The target is holo-[acyl-carrier-protein] synthase from Actinomycetota: MTVIRTGTDLADVEDVIRGITSHGERYLARVFTVQERVDTGDDPERLAARFAAKEAVVKLLRPTRTDPVPLADVAVVLDEHGAPSVALAGAAAALAEAIGCGPIAISLSHERGLAVATAVALSER

The starting design is a 66-residue minibinder: NKLKEYERYKKNAEELMKEFREDIKEAANGSDEERKEARQDFYIAVRDYKFIEEKIKKLRKELAKQ

A model of the two together, with the target as the first chain:
Amino acid sequence: MTVIRTGTDLADVEDVIRGITSHGERYLARVFTVQERVDTGDDPERLAARFAAKEAVVKLLRPTRTDPVPLADVAVVLDEHGAPSVALAGAAAALAEAIGCGPIAISLSHERGLAVATAVALSER
Amino acid sequence: NKLKEYERYKKNAEELMKEFREDIKEAANGSDEERKEARQDFYIAVRDYKFIEEKIKKLRKELAKQ
Repeated sequence: MTVIRTGTDLADVEDVIRGITSHGERYLARVFTVQERVDTGDDPERLAARFAAKEAVVKLLRPTRTDPVPLADVAVVLDEHGAPSVALAGAAAALAEAIGCGPIAISLSHERGLAVATAVALSER
Repeated sequence: NKLKEYERYKKNAEELMKEFREDIKEAANGSDEERKEARQDFYIAVRDYKFIEEKIKKLRKELAKQ
């Protein structure tokens, strides 16, 4: 049986800025993949959009409290036209496989210090 | 090209791996959550390092063809 899974998240650009100013490379490495950092040039608005997208994907996957999914396991990647898509690694990939999750579609935007993202996928469970 | 950029990320990843390895030692007497978090941080840093190494290998091969 195929079901629709969704996730939505809002991110405050100021929270990303605070993470960077407080923790620097430790924060960036914990949350963002190397590719995301290259793609955004560490720009806080663009990073906040990726943060929202990563959180939306994690919400879509619904990890348990005892089996969490780190945000760095969810990568926002760009195709040749600059359109965002999702690649999963580690715990995120394992969970997606366990629930029979198909390709995850995302859309993201930011304006006036706020970023928003949605994620949608078809899944067996 | 992007080779210099990835070599900078490699240096950062090496430094983070050292820091996160020390975090594992410090978490040894902590809660299960603290130990799991420290291991995740280190594991992610190692994965980042491997990703960067593969990108550098590809870029160097491309440059050698020129």

The site on the target combines helical residues, including E25, R26, R30, V34, Q35, R37, V38, A72 and D73, with loop residues such as D42, P68 and P70. At the start, the binder's first helix lies along target E25, R26, V34, R37 and V38, while its second reaches R30, V34 and the stretch from T66 to D73.

Every structure and binding outcome here comes from computation, not experiment. Each trial makes substitutions in the binder and is compared with the baseline, the best design up to that point.

## Trial 1: F51L

What does F51L do in the second helix? It is computed to be strongly unfavorable. Binder F51 rests against target V34, whereas the leucine variant cannot be placed on the target with confidence. Leucine is also hydrophobic, so the ring's size and flat shape probably matter. The starting design remains the baseline.

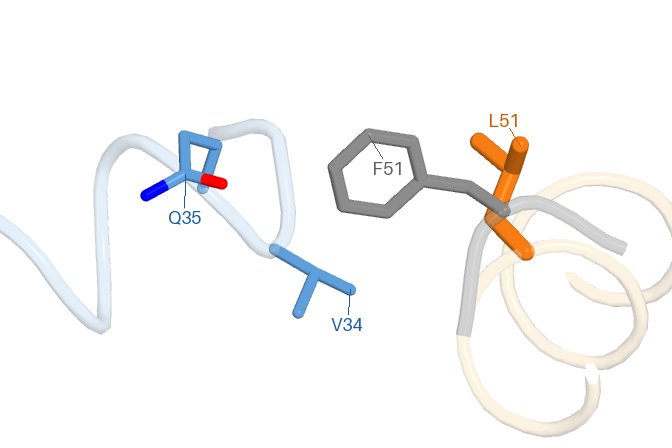
F51L beside target V34 and Q35, with the old side chain in gray, the new one in orange and target residues in blue. Dashes in these pictures mark polar contacts in a single prediction; a bond that most other predictions lack is treated as absent in the text.

## Trial 2: Y9I and K36R

How do Y9I in the first helix and K36R in the second fare together? The pair is computed to be favorable and is carried forward. Binder Y9 touches target V34, R37 and V38, while I9 keeps only R37. Binder R36 loses the lysine's hydrogen bond to the target T66 backbone. Elsewhere, binder K2 meets target V38 and binder R8 forms a salt bridge with target D42. The first helix may sit better with a smaller residue at 9, but neither substitution can be credited alone.

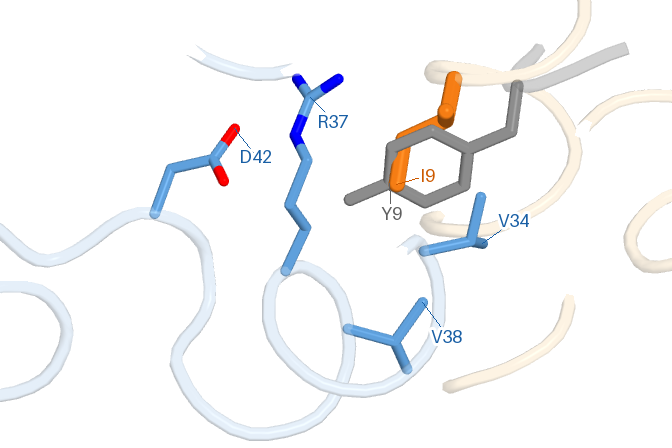
Y9I with target V34, R37, V38 and D42.

## Trial 3: R47N and F51M

What follows from R47N and F51M, both in the second helix? The result is computed to be very unfavorable, so both are dropped. Short, neutral N47 loses the arginine's salt bridge to target D73. Binder M51 still touches target V34 but gives up the ring's contact with Q35. Binder Q40 and I44 also leave target P70, and binder D41 loses its packing against target R30, suggesting that the helix loosens broadly.

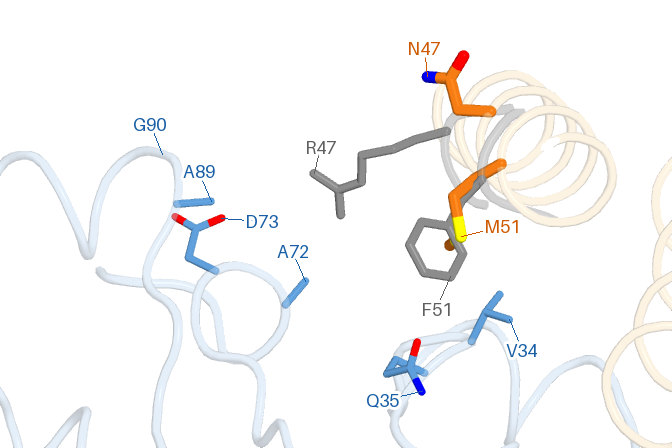
F51M and R47N with target V34, Q35, A72 and D73.

## Trial 4: Y43R

How does Y43R in the second helix compare? This substitution is computed to be favorable and joins the baseline. Neither side chain has a lasting contact with the target here, though binder E37 gains a salt bridge to target R30. The benefit may be indirect, and the contacts at 43 do not explain it.

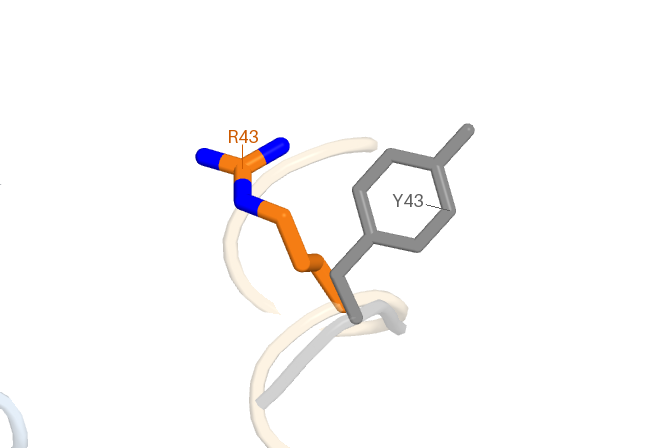
Y43R, with no target residue near enough to draw.

## Trial 5: I56V

What is the effect of I56V in the second helix? It is computed to be unfavorable, and I56 stays. Neither residue steadily touches the target, yet binder Y6 loses its contact with target V34 and its hydrogen bond to Q35. Removing a methyl group may alter how the binder's helices fit together.

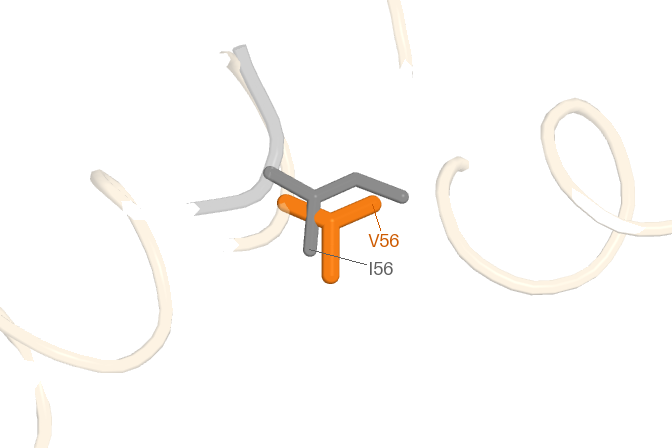
I56V, with no target residue close enough to show.

## Trial 6: N12E and K55Q

What happens with N12E in the first helix and K55Q in the second? Together they are computed to be unfavorable and are set aside. Binder N12 hydrogen-bonds to target E25. Glutamate instead puts a negative charge beside that acid, while gaining a salt bridge to target R37. Binder Q55 loses the lysine's glancing contact with target Q35. The bridge from binder E37 to target R30 also goes, as does the contact of binder I44 with target P70.

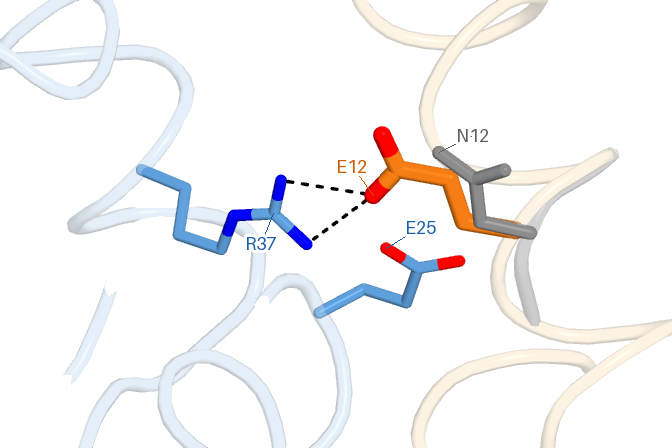
N12E with target E25 and R37.

## Trial 7: E33S and F51Y

Where do E33S and F51Y, both in the second helix, leave the design? The pair is computed to be roughly neutral, and the baseline stands. Position 33 has no regular target contact in either form. Binder Y51 keeps a ring against target V34 and adds a hydrogen bond to Q35, while binder I9 loses a contact with V34. These changes may offset each other.

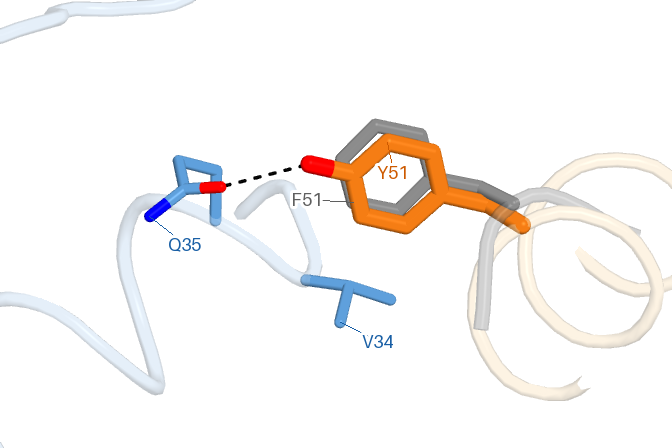
F51Y with target V34 and Q35.

## Trial 8: Y6I

What comes of Y6I in the first helix? The change is computed to be highly unfavorable and is discarded. Binder Y6 lies against target V34 and V38 and hydrogen-bonds to Q35. With isoleucine, no reliable bound arrangement emerges. Tyrosine's long ring and polar tip seem suited to two valines beside an amide, and isoleucine offers neither feature.

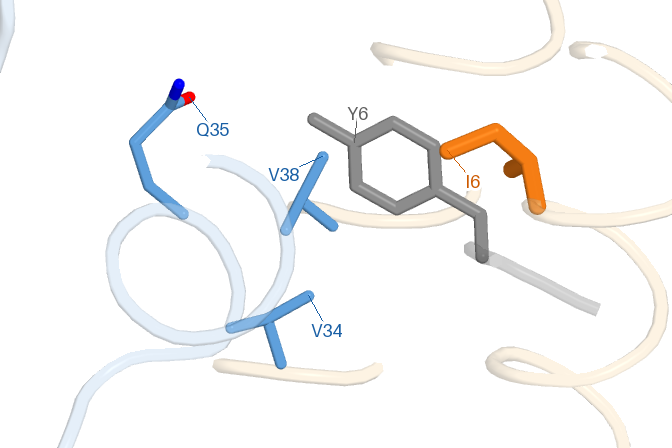
Y6I with target V34, Q35 and V38.

## Trial 9: D41L and I52R

How does the second helix respond to D41L with I52R? This combination is computed to be strongly unfavorable, and neither is kept. In the baseline, binder D41 forms a salt bridge with target R30 and binder I52 touches target V34. The variant has no dependable placement. Leucine's bulk beside R30 or arginine's charge beside a hydrophobic valine could be responsible, and the trial cannot separate them.

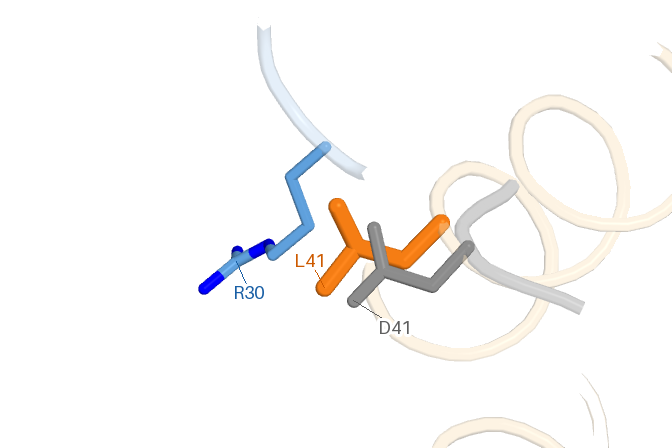
D41L near target R30, with the variant overlaid on the earlier design's pose.

## Trial 10: N12E

What does N12E do by itself? Alone, it is computed to be very unfavorable, so the baseline is unchanged. The asparagine's hydrogen bond to target E25 gives way to a complex too uncertain to read. Repulsion between the two glutamates is a plausible cause in this background.

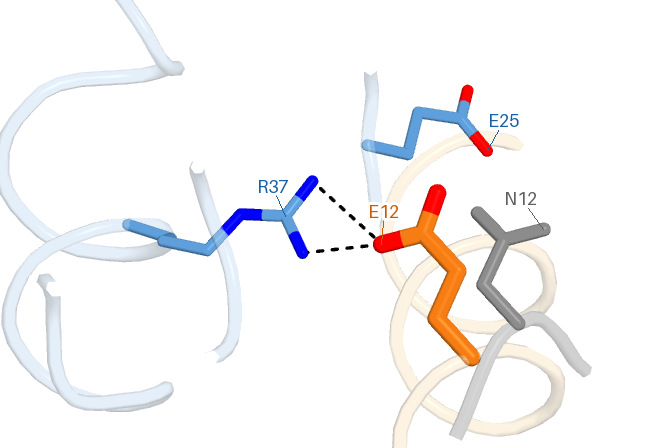
The single substitution N12E with target E25 and R37.

## Trial 11: E5D, F42L and F51Y

What about E5D in the first helix, with F42L and F51Y in the second? The set is computed to be favorable, and all three enter the baseline. The shorter binder D5 only grazes target V38, and binder position 42 has no steady target contact before or after. Binder Y51 keeps the ring's contacts with target V34 and Q35 and adds a hydrogen bond to Q35. That bond may help, but it also appears in the neutral trial 7, so tyrosine cannot take sole credit.

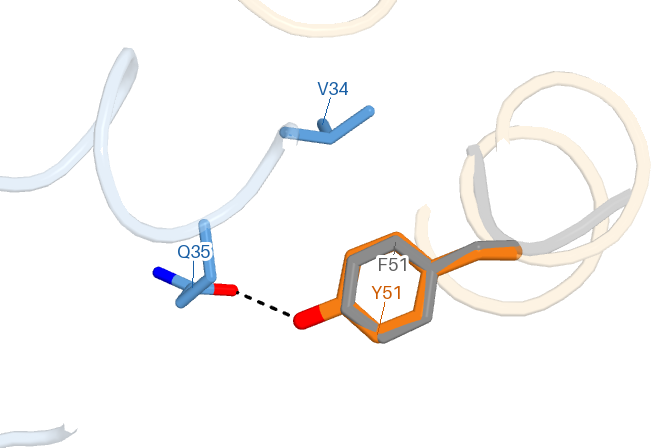
F51Y against target V34 and Q35.

## Trial 12: I44T

How does I44T fare in the second helix? A large effect appears, and it is computed to be unfavorable, so I44 is retained. Binder I44 nestles against target P70 and A72, while the smaller, more polar threonine only brushes A29. Binder D41 loses its packing against target R30, and binder R43 loses a salt bridge it makes to target D73 in the current baseline. Hydrophobic bulk at 44 probably steadies these neighbors.

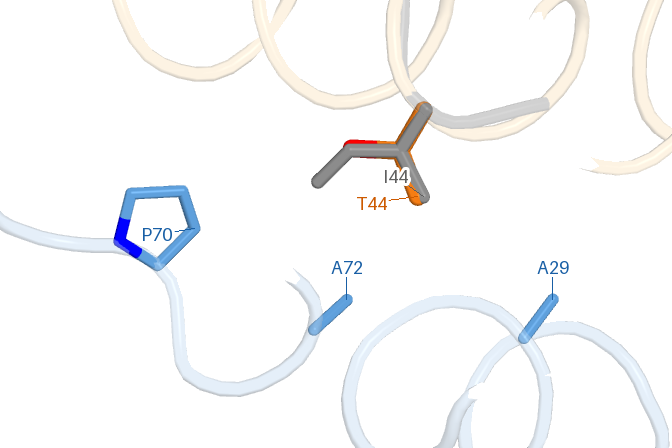
I44T with target A29, P70 and A72.

## Trial 13: N12E and K18P

What happens when N12E comes with K18P, also in the first helix? This pairing is computed to be favorable and becomes the baseline. As in trial 6, binder E12 trades the hydrogen bond to target E25 for a salt bridge to R37, while staying near E25's like charge. Binder D5 now rests more fully on target V38. Position 18 makes no lasting target contact either way.

Proline tends to bend helices and might reposition E12, but the baseline has also changed since trial 10. The contacts do not explain the reversal, and the effect of E12 appears to depend on its setting.

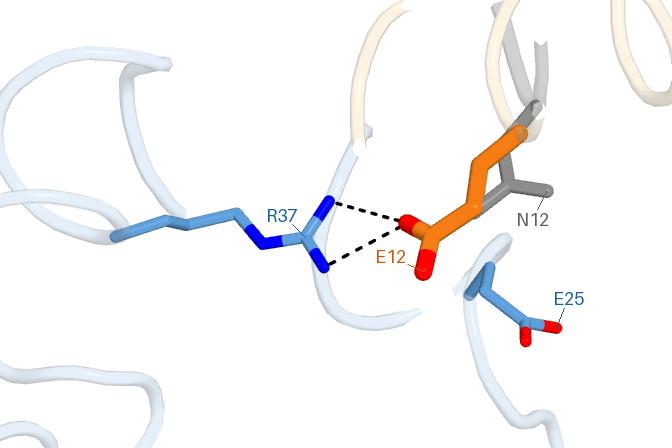
N12E with target residues E25 and R37.

## Trial 14: I9Y and E12N

What do I9Y and E12N, which restore two starting residues, do now? They are computed to be strongly unfavorable, so I9 and E12 stay. Binder Y9 touches target R37 and V38 in place of V34 and R37. Binder N12 regains its hydrogen bond to target E25 but loses the bridge to R37. Binder D5, Y6 and R8 lose their respective links to target V38, Q35 and D42. The larger ring may displace this end of the helix, though its share of the loss is unknown.

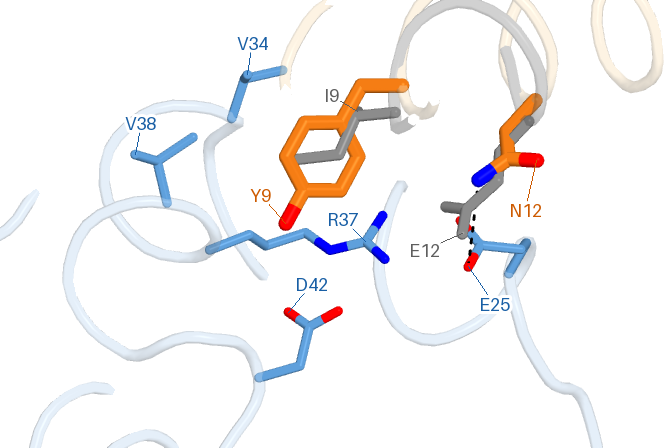
I9Y and E12N with target E25, V34, R37, V38 and D42.

## Trial 15: R47D

What is the outcome of R47D in the second helix? The charge reversal is computed to be highly unfavorable and is dropped. Binder R47 hydrogen-bonds to the target A72 backbone and pairs with D73, while aspartate holds neither contact. Binder D41 again loses its packing against target R30. In line with trial 3, the position seems to need both reach and positive charge.

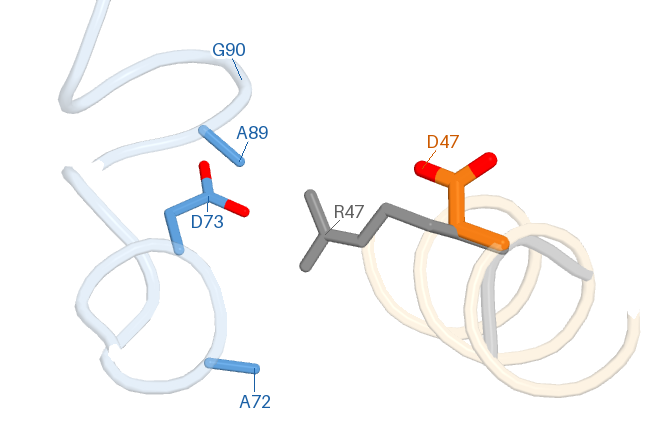
R47D with target A72, D73, A89 and G90.

## Trial 16: E19R and Y51T

How do E19R in the first helix and Y51T in the second compare? Their joint effect is computed to be unfavorable, leaving the baseline intact. Binder E19 forms a salt bridge with target R26, whereas R19 sets one positive charge beside another. Small T51 loses the tyrosine's contacts with target V34 and Q35. Either change could account for the decline.

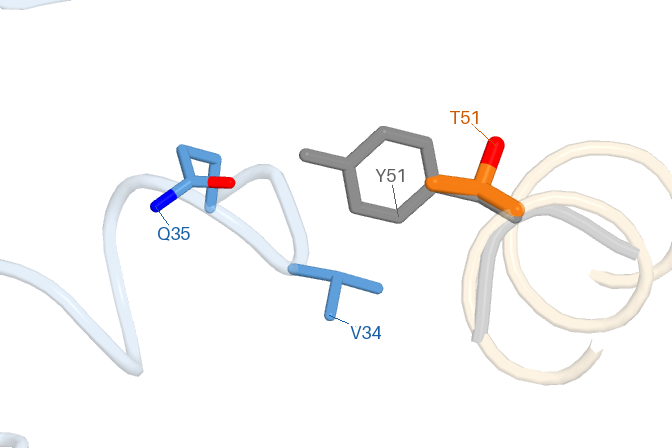
Y51T with target V34 and Q35.

## Trial 17: D5Q and D41A

What results from D5Q in the first helix and D41A in the second? The two are computed to make little difference and are not adopted. Binder Q5 touches target V38 just as D5 does. Binder A41 still lies against target R30, without the salt bridge. Unless Q5 compensates, that bridge is dispensable, which suggests that lost charge at 41 does not by itself explain trial 9.

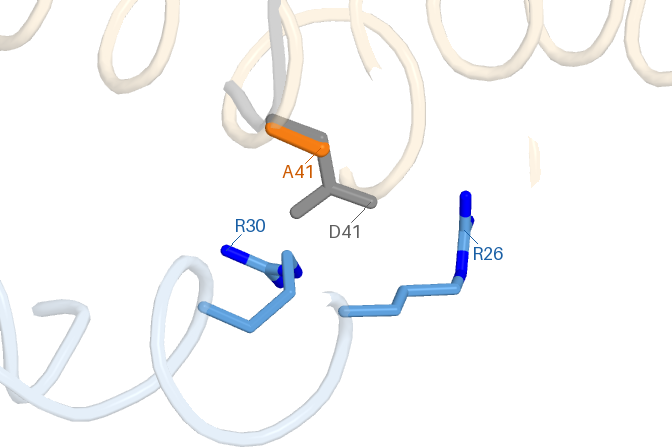
D41A with target R26 and R30.

## The resulting design

The best design overall comes from trial 13: NKLKDYERIKKEAEELMPEFREDIKEAANGSDEERREARQDLRIAVRDYKYIEEKIKKLRKELAKQ

It carries E5D, Y9I, N12E, K18P, K36R, F42L, Y43R and F51Y. It is computed to be far more favorable than the start, with a confidently predicted interface.

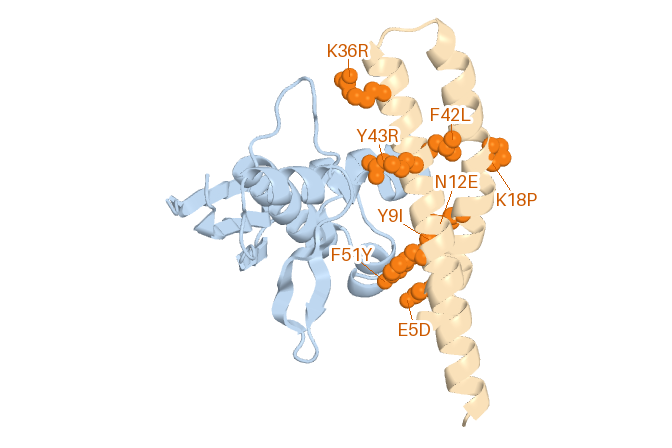
The whole final complex, with the target in pale blue, the binder in pale orange and side chains that differ from the start as orange spheres.

## What this target wants

The predictions favor hydrophobic cover over target V34 and V38, with aromatic rings at binder positions 6 and 51. Tyrosine at each also hydrogen-bonds to target Q35, although phenylalanine serves at 51. Binder I9 and I52 flank V34 in the best design, but neither is tested alone.

Along the second helix, the predictions favor a bulky hydrophobic residue at 44 against target P70 and A72, and arginine at 47 reaching the A72 backbone and D73. Arginine is also favored at 43, where it ultimately pairs with D73 too.

Binder acids meet the target's arginines: E19 and D23 at R26, D41 at R30, and E12 at R37. Binder L16 and F20 add nonpolar contact along target R26. The charge at 41 appears optional, and E12 is favored only in one combination, which includes P18.

The predictions argue against replacing the rings at 6 or 51 with smaller aliphatic residues, making 44 small and polar, reversing the charge at 47, or introducing E12 without regard to its surroundings. Even trimming I56, which has no steady target contact, is computed to be unfavorable.